Biochemist: What surface does this 71-residue minibinder cover? Its target is a Holdemania protein annotated as containing a putative transposase helix-turn-helix domain.

Target sequence: MIMNVKITCFPTLSQRRQLCALSHSAAQFREELFDAMIHHPHLIEDAPLPDVYQSLPTAMLQQVWKQAQRMKLGTKRDQYRIRHTLPSCQWKRTEMEVRENQLVLDSITQPIYYIAPVAQRHLMNQGEVVKITLKEAEDQWAAVLCLLIDERKKELPNVEKPGAVKG

Starting binder: MSKEEAKRILLRILANLLKPVKKANAKDPTEESYKEMKKVMYGIAKSYAKEYPDLVTLKEVIEVVREVLRS

In silico complex, binder last:
Amino acid sequence: MIMNVKITCFPTLSQRRQLCALSHSAAQFREELFDAMIHHPHLIEDAPLPDVYQSLPTAMLQQVWKQAQRMKLGTKRDQYRIRHTLPSCQWKRTEMEVRENQLVLDSITQPIYYIAPVAQRHLMNQGEVVKITLKEAEDQWAAVLCLLIDERKKELPNVEKPGAVKG
Amino acid sequence: MSKEEAKRILLRILANLLKPVKKANAKDPTEESYKEMKKVMYGIAKSYAKEYPDLVTLKEVIEVVREVLRS
């Protein structure tokens, strides 16, 4: 089962600058992908990732690839909207570690601190975090954690039957 | 901008960064959540001192935490 949990995080000024740099770098790469999809569509899948984009998390590369495809296949309104929206900062399982009150994220020099309410903490303990997205709204920062919960590991009566199939 | 002015700005920014941590704990505070809040506030402050070692000291950032806790 997959579900999202939202927690409050507190990046420092330097970390906010690093996050902003990732989003702008991803937006620049999206523009280059879009241009390549139009002018060199048969070569784009084999092209190596330029060195300047090597610090982008894989989740962000996947995000902007899809956005560039939507810019090509969508309406002029879709293209305009995507071009005026910064990509979200995202990390997958191998690019991050969730600690008790710290998010350790690739390309961010120090852990980002967070607080999770008890309900969110319980959900985080029941599952594995497979993706983190950082978002800013109204000068507040949140982390959206994508949780993978194995239903056989749930503490529910119907999942603890020993020998339901075998012992 | 002078070093002294930059220090004052950085310490004010830190205080403003710490206030939301305190606010996040305010709805239904427990002894456990208060300890967590303090742990996070001190962690942020210590990271801040590492980021600006020429402008702010560990002692100064810890005092900002204490001021925010008292407010």

Structural biologist: It covers a hydrophobic patch formed by the target's Phe10, in a loop, and Tyr113 and Ile115, on a strand. Polar target residues flank it: Thr12 and Ser14 at one edge, Glu100, Asn101 and Arg121 at another. All the structures and binding outcomes we discuss are computed rather than measured.

Biochemist: In the first round, does L17I/P20Y/V21G/E36L reduce binding to the target?

Structural biologist: Yes, predicted binding falls sharply. On binder helix 1, Pro20 and Val21 originally rest against the target's Phe10. Afterwards Ile17 meets that ring, Gly21 has no lasting contact, and Tyr20 lies against target Thr8 and Ile115. On helix 2, Leu36 cannot make Glu36's salt bridge to target Arg121 or its hydrogen bond to Asn101. The binder also shifts, and no single replacement can be blamed. The starting design remains our reference, the best so far.

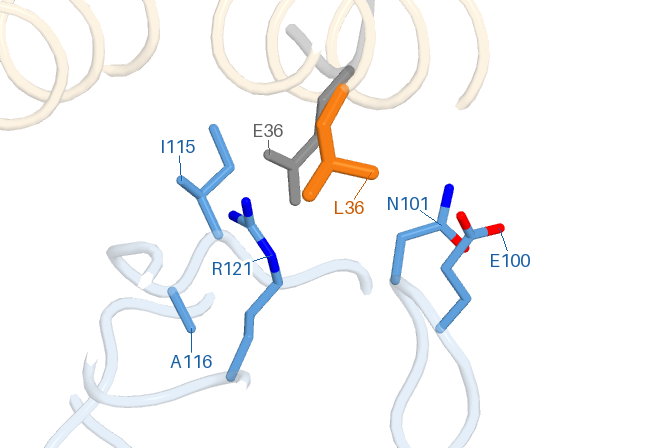
The E36L replacement near target Glu100, Asn101 and Arg121, with the old side chain gray, the new one orange and target residues blue. In every panel, a dashed line is a polar contact in that particular model; the text counts only contacts that most of the models share.

Biochemist: True or false: S47N/Y52F would cost the binder some of its binding.

Structural biologist: False; predicted binding is retained. On helix 2, Ser47 only grazes the target, whereas Asn47 lies against target Gln110 and hydrogen bonds to the backbone of Pro111. The binder's loop residue 52 loses its faint contacts on becoming phenylalanine. The effects could be small or could cancel, and the reference stays.

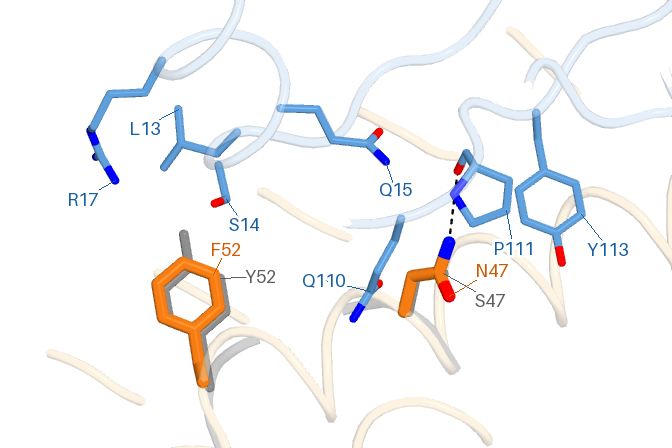
S47N/Y52F beside target Leu13, Ser14, Gln110 and Pro111.

Biochemist: What's the binding verdict on E51Q?

Structural biologist: Unfavorable: much weaker predicted binding. Glu51, on binder helix 2, hydrogen bonds to target Thr12 and sits against both Thr12 and Ser14. Glutamine hardly reaches either. Since the two side chains are nearly the same size, I infer that this hydroxyl-bearing edge prefers a carboxylate, the stronger hydrogen bond acceptor.

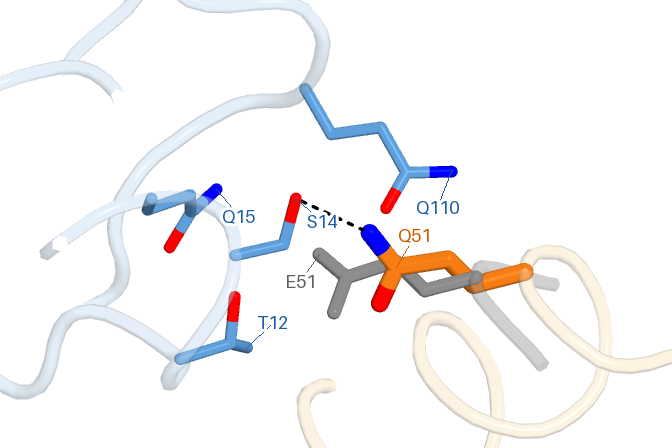
E51Q beside target Thr12 and Ser14.

Biochemist: Any binding penalty from I44V?

Structural biologist: None; it's a predicted bonus, and I44V enters the reference. Ile44, on binder helix 2, touches target Phe10 and Tyr113, while valine keeps only Tyr113. The binder's Val40 loses Tyr113, but its Ser47 backbone and Lys50 now engage target Gln110. Perhaps the shorter side chain lets the helix settle a little differently.

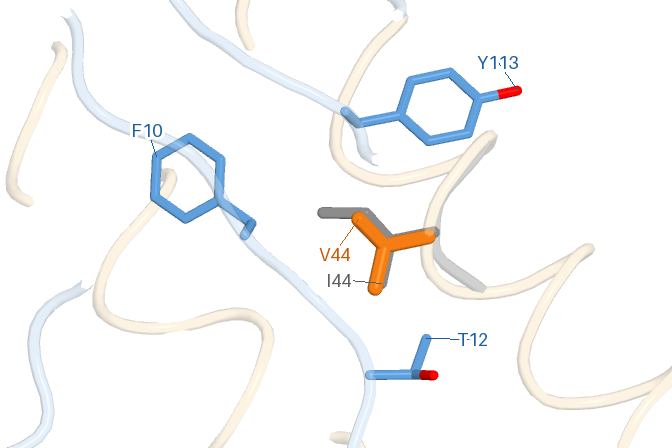
I44V beside target Phe10, Thr12 and Tyr113.

Biochemist: Quick sanity check on T30D/S47D: gain, loss, or wash?

Structural biologist: A large predicted loss. The binder's loop residue Thr30 has no regular partner in the reference, while Ser47 makes that backbone hydrogen bond to target Gln110. The variant cannot be placed reliably, so contacts don't reveal what either new negative charge does.

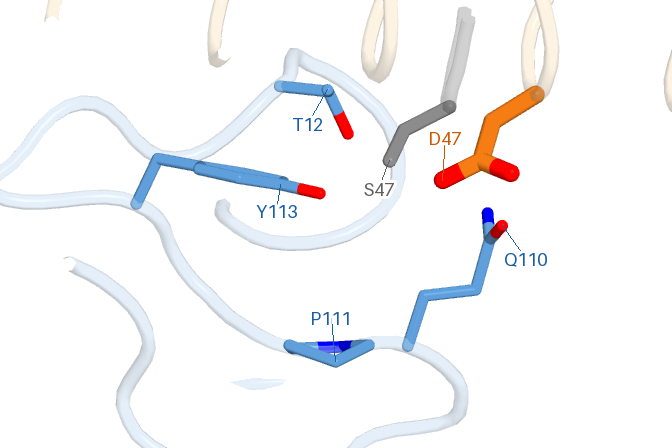
S47D near target Gln110 and Pro111, with the variant laid onto the earlier design's pose.

Biochemist: Is binding preserved in the L17Y/A24Q/K39R/E51F variant?

Structural biologist: No, it's predicted to be greatly reduced, with no dependable bound arrangement. In the reference, helix 1's Leu17 touches target Leu13, Ala24 skims target Phe10, and helix 2's Lys39 pairs with target Glu100. Phenylalanine cannot supply Glu51's hydrogen bond, which makes it a suspect given E51Q, though the other replacements may contribute.

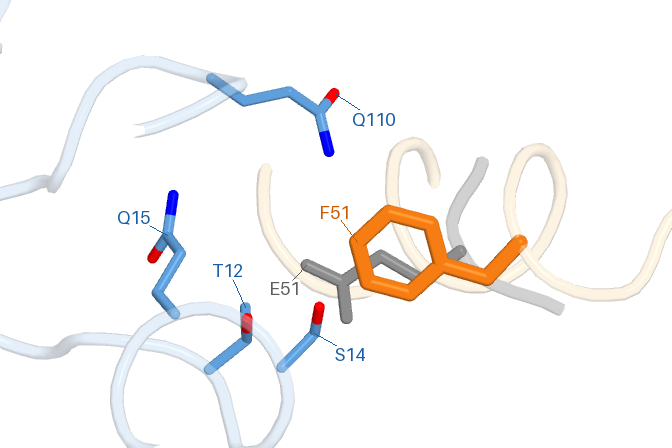
E51F near target Thr12 and Ser14, with the variant superposed on the earlier design's pose.

Biochemist: Does M37F/V44A reduce binding?

Structural biologist: Yes, the prediction drops steeply. On binder helix 2, Met37 brushes target Ile115 and Val44 leans on target Tyr113. Alanine may be too small to cover that ring, or phenylalanine too bulky at 37, but the variant's placement is too uncertain to tell.

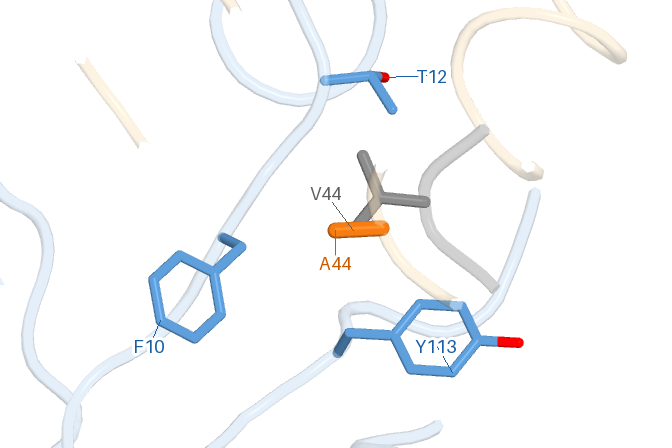
V44A with target Phe10, Thr12 and Tyr113.

Biochemist: True or false: E36Y/K39G/E51Q/Y52F would cost some binding.

Structural biologist: True, much of the predicted binding is lost, and no clear docking emerges. The binder gives up the charges that pair Glu36 with target Arg121 and Lys39 with target Glu100, plus the hydroxyl of Tyr52, a residue only skimming target Arg17. It also carries E51Q, which is very costly alone and might suffice as an explanation.

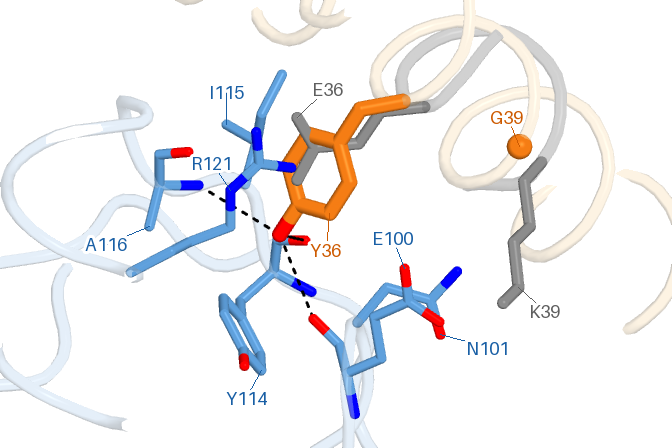
E36Y/K39G near target Glu100, Asn101 and Arg121.

Biochemist: What's the verdict on I9D/I13V/K19R/S47N?

Structural biologist: Favorable: stronger predicted binding, so all four join the reference. On helix 1, Ile9 has no stable partner, but Asp9 forms a salt bridge with target Arg16 and touches Leu13. Val13 gives up Ile13's contact with that leucine, and Arg19 just reaches target Gln140. Asn47 again finds target Gln110 and the Pro111 backbone.

Elsewhere, the binder's Met1, Asn16 and Leu17 pick up the target's Leu13, Asp139 backbone and Phe10, respectively, while binder Pro20 and Val21 leave Phe10. The new charge pair is a plausible contributor, but this round doesn't isolate it.

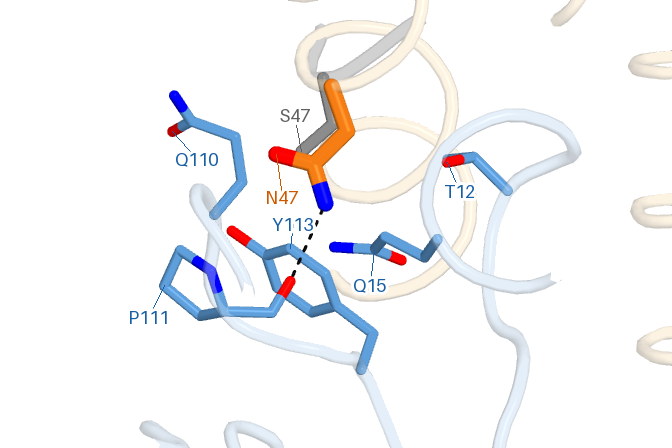
S47N beside target Gln110, Pro111 and Tyr113.

Biochemist: Any penalty from Y48L?

Structural biologist: Yes, a heavy predicted penalty. Tyr48, on binder helix 2, rests on target Thr12 and hydrogen bonds to the backbone of Leu13. Leucine has no hydroxyl and scarcely reaches Thr12. The binder shifts, and its Met1 and Asp9 lose their contacts, including the salt bridge. Tyrosine's reach and polar tip probably help hold this orientation.

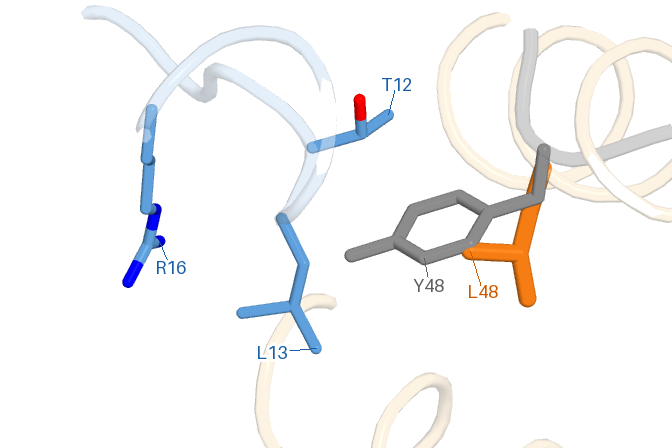
Y48L beside target Thr12, Leu13 and Arg16.

Biochemist: Quick check on V13W/R19Y/Y48H/Y52F: gain, loss, or wash?

Structural biologist: Loss, and a large one in the prediction. His48 still touches target Thr12 but bonds to the backbone of Pro111 instead of Leu13. Phe52 lacks the hydrogen bond that Tyr52 now makes to the target's Ser14 backbone. Both Phe52 and Trp13 settle against target Leu13, while Tyr19 finds no partner. Again the binder moves and Asp9's salt bridge breaks, and the new hydrophobic contacts apparently don't compensate.

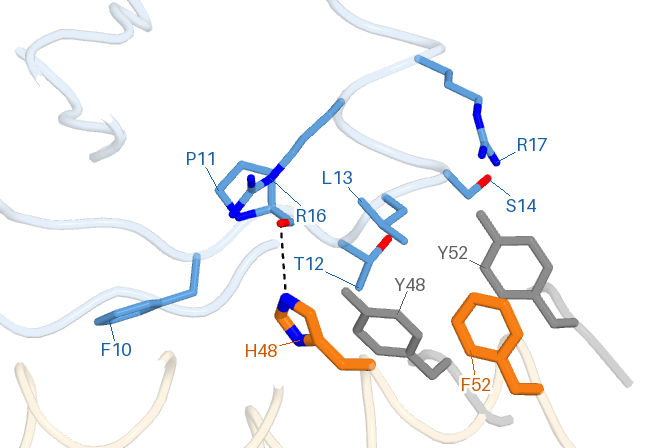
Y48H/Y52F near target Pro11, Thr12, Leu13 and Ser14.

Biochemist: Is binding preserved in the V44I variant?

Structural biologist: Yes, predicted binding is essentially preserved, and the reference keeps valine. Ile44 regains target Phe10 as binder Val40 loses it, possibly an even trade. Valine's earlier advantage therefore seems to depend on the surrounding sequence.

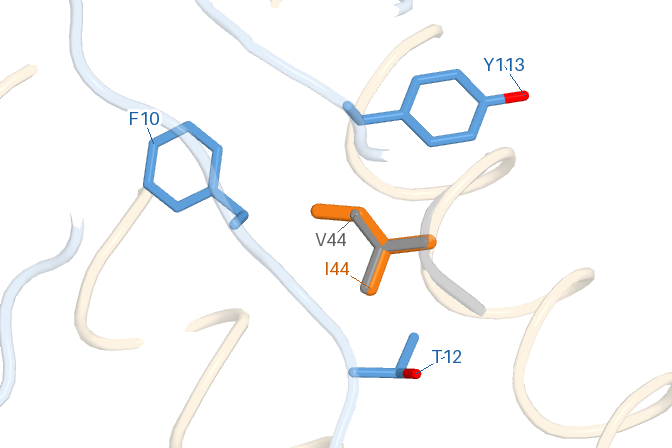
V44I beside target Phe10 and Tyr113.

Biochemist: Does N16S/L17V/E36G/K39R reduce binding?

Structural biologist: No, predicted binding holds, and the reference is unchanged. On helix 1, Ser16 loses Asn16's bond to the target's Asp139 backbone, and Val17 keeps target Phe10 but not Ile115. Gly36 drops all of Glu36's contacts, while Arg39 preserves lysine's salt bridge to target Glu100 and hydrogen bond to Asn101. The contacts don't explain why so much can go, but Glu36 appears dispensable in this setting.

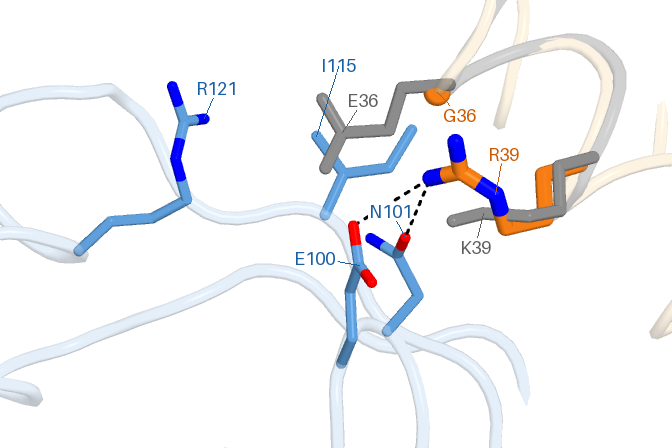
E36G/K39R near target Glu100, Asn101 and Arg121.

Biochemist: True or false: P20Q/V44I would cost the binder some binding.

Structural biologist: False; it gains predicted binding and becomes the reference. Pro20 has no lasting contact by now, whereas Gln20 lies against target Phe10 and hydrogen bonds to Gln140. Ile44 again spans target Phe10 and Tyr113, while binder Asn16 loses its hydrogen bond and Val40 leaves Phe10. Because V44I alone changes little, the gain probably comes from Gln20, by itself or together with Ile44. Glutamine also generally suits a helix better than proline.

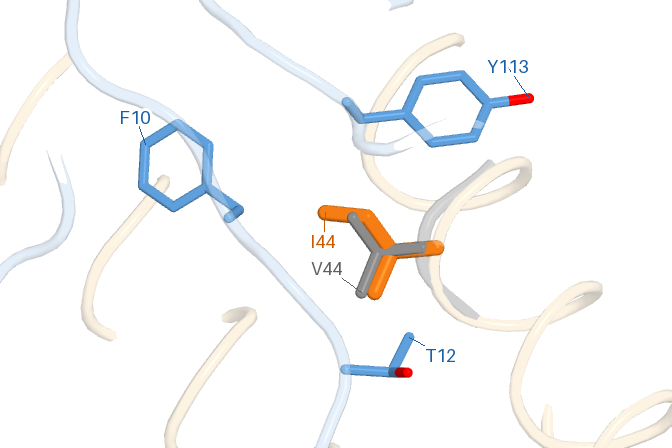
V44I with target Phe10, Thr12 and Tyr113.

Biochemist: What's the binding verdict on L17A/Q20N/E51A/Y52W?

Structural biologist: Unfavorable: far weaker predicted binding, and no trustworthy placement. The replacements shorten two binder side chains that cover target Phe10, remove Glu51's carboxylate from target Thr12, and put a larger ring where Tyr52 bonds to the target's Ser14 backbone. Any of these could matter.

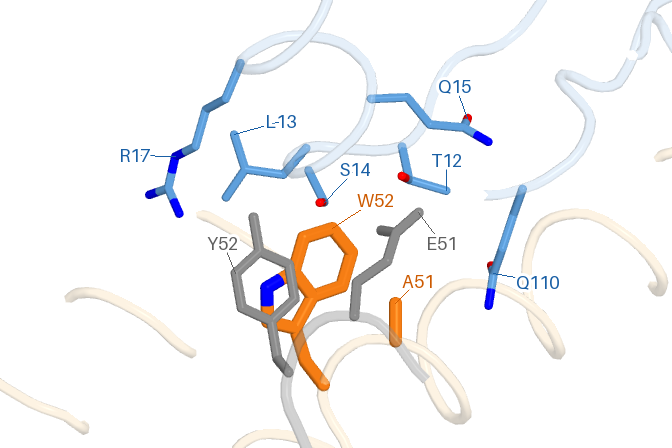
E51A/Y52W near target Thr12, Leu13 and Ser14.

Biochemist: Any binding penalty from V13Y?

Structural biologist: Yes, a predicted penalty. The binder's Val13 lightly brushes target Phe10, Pro11 and Arg16. Tyr13 lies against target Leu13, but binder Met1 and Asp9 lose that leucine, and the salt bridge to target Arg16 goes too. A large ring here seems to displace more useful contacts, consistent with the variant carrying Trp13.

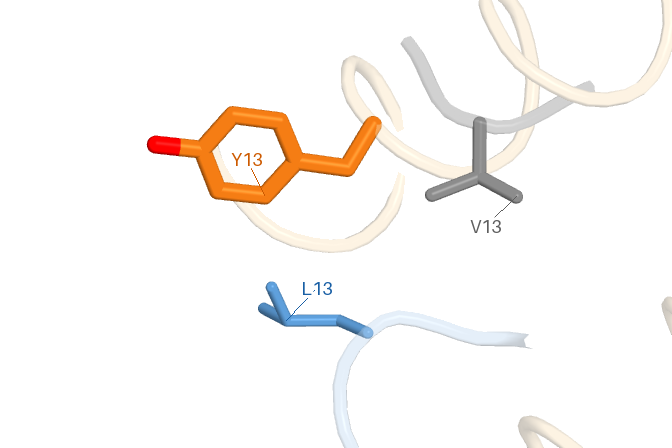
V13Y beside target Leu13, with the old binder laid onto the new pose.

Biochemist: And L17V/V40A/N47G/K50E: gain, loss, or wash?

Structural biologist: A predicted loss. On helix 2, Val40 touches target Asn101, Tyr113 and Ile115, while Ala40 keeps only Tyr113. Val17 also lets go of target Ile115, Gly47 loses asparagine's contacts, and Glu50, like lysine, merely grazes target Gln110. Binder Glu36 parts from target Asn101, and Lys39 loses its salt bridge. Thinner hydrophobic coverage may contribute, although L17V is tolerated in an earlier combination.

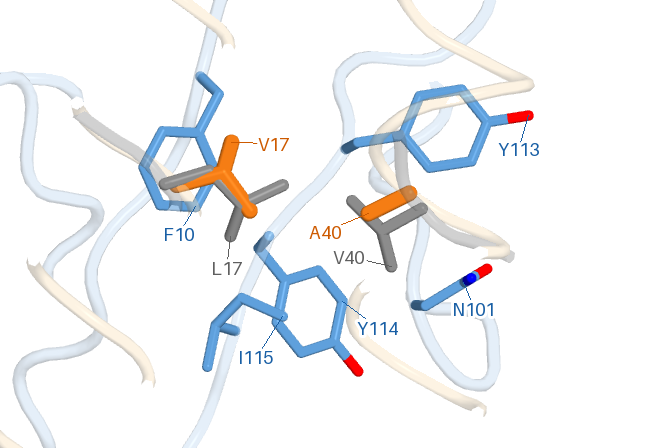
L17V/V40A near target Phe10, Asn101, Tyr113 and Ile115.

Biochemist: Which design comes out best overall?

Structural biologist: The reference from the P20Q/V44I round, with far better predicted binding than the start. It carries I9D/I13V/K19R/P20Q/S47N, and position 44 is back to isoleucine.

Final binder: MSKEEAKRDLLRVLANLLRQVKKANAKDPTEESYKEMKKVMYGIAKNYAKEYPDLVTLKEVIEVVREVLRS

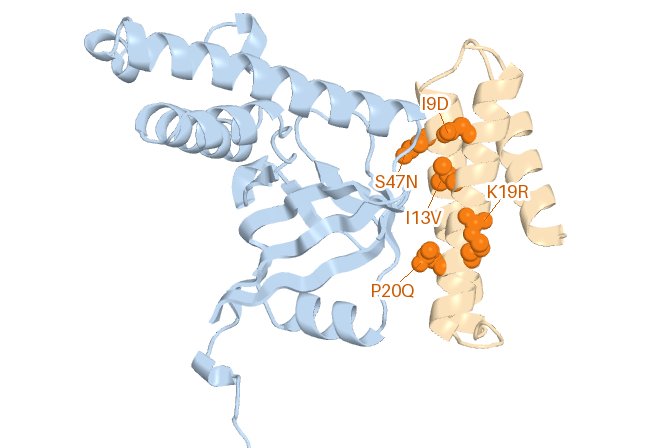
The whole final complex, with the target pale blue, the binder pale orange and side chains that differ from the start as orange spheres.

Biochemist: So what does this target want from a binder?

Structural biologist: The predictions most clearly favor glutamate at binder position 51 and tyrosine at 48, hydrogen bonding to the target's Thr12 and Leu13 backbone. Over target Phe10, Tyr113 and Ile115, they favor medium aliphatic side chains: Leu17, Val40, and isoleucine or valine at 44.

Around that patch they favor polar partners, though the evidence comes from combined replacements. These are Asp9 for target Arg16, Gln20 for target Gln140, lysine or arginine at 39 for target Glu100, and Asn47 and Tyr52 for the target backbone at Pro111 and Ser14.

They argue against neutralizing binder position 51, putting leucine at 48 or placing a bulky ring at 13, and more tentatively against shrinking 40 or 44 to alanine.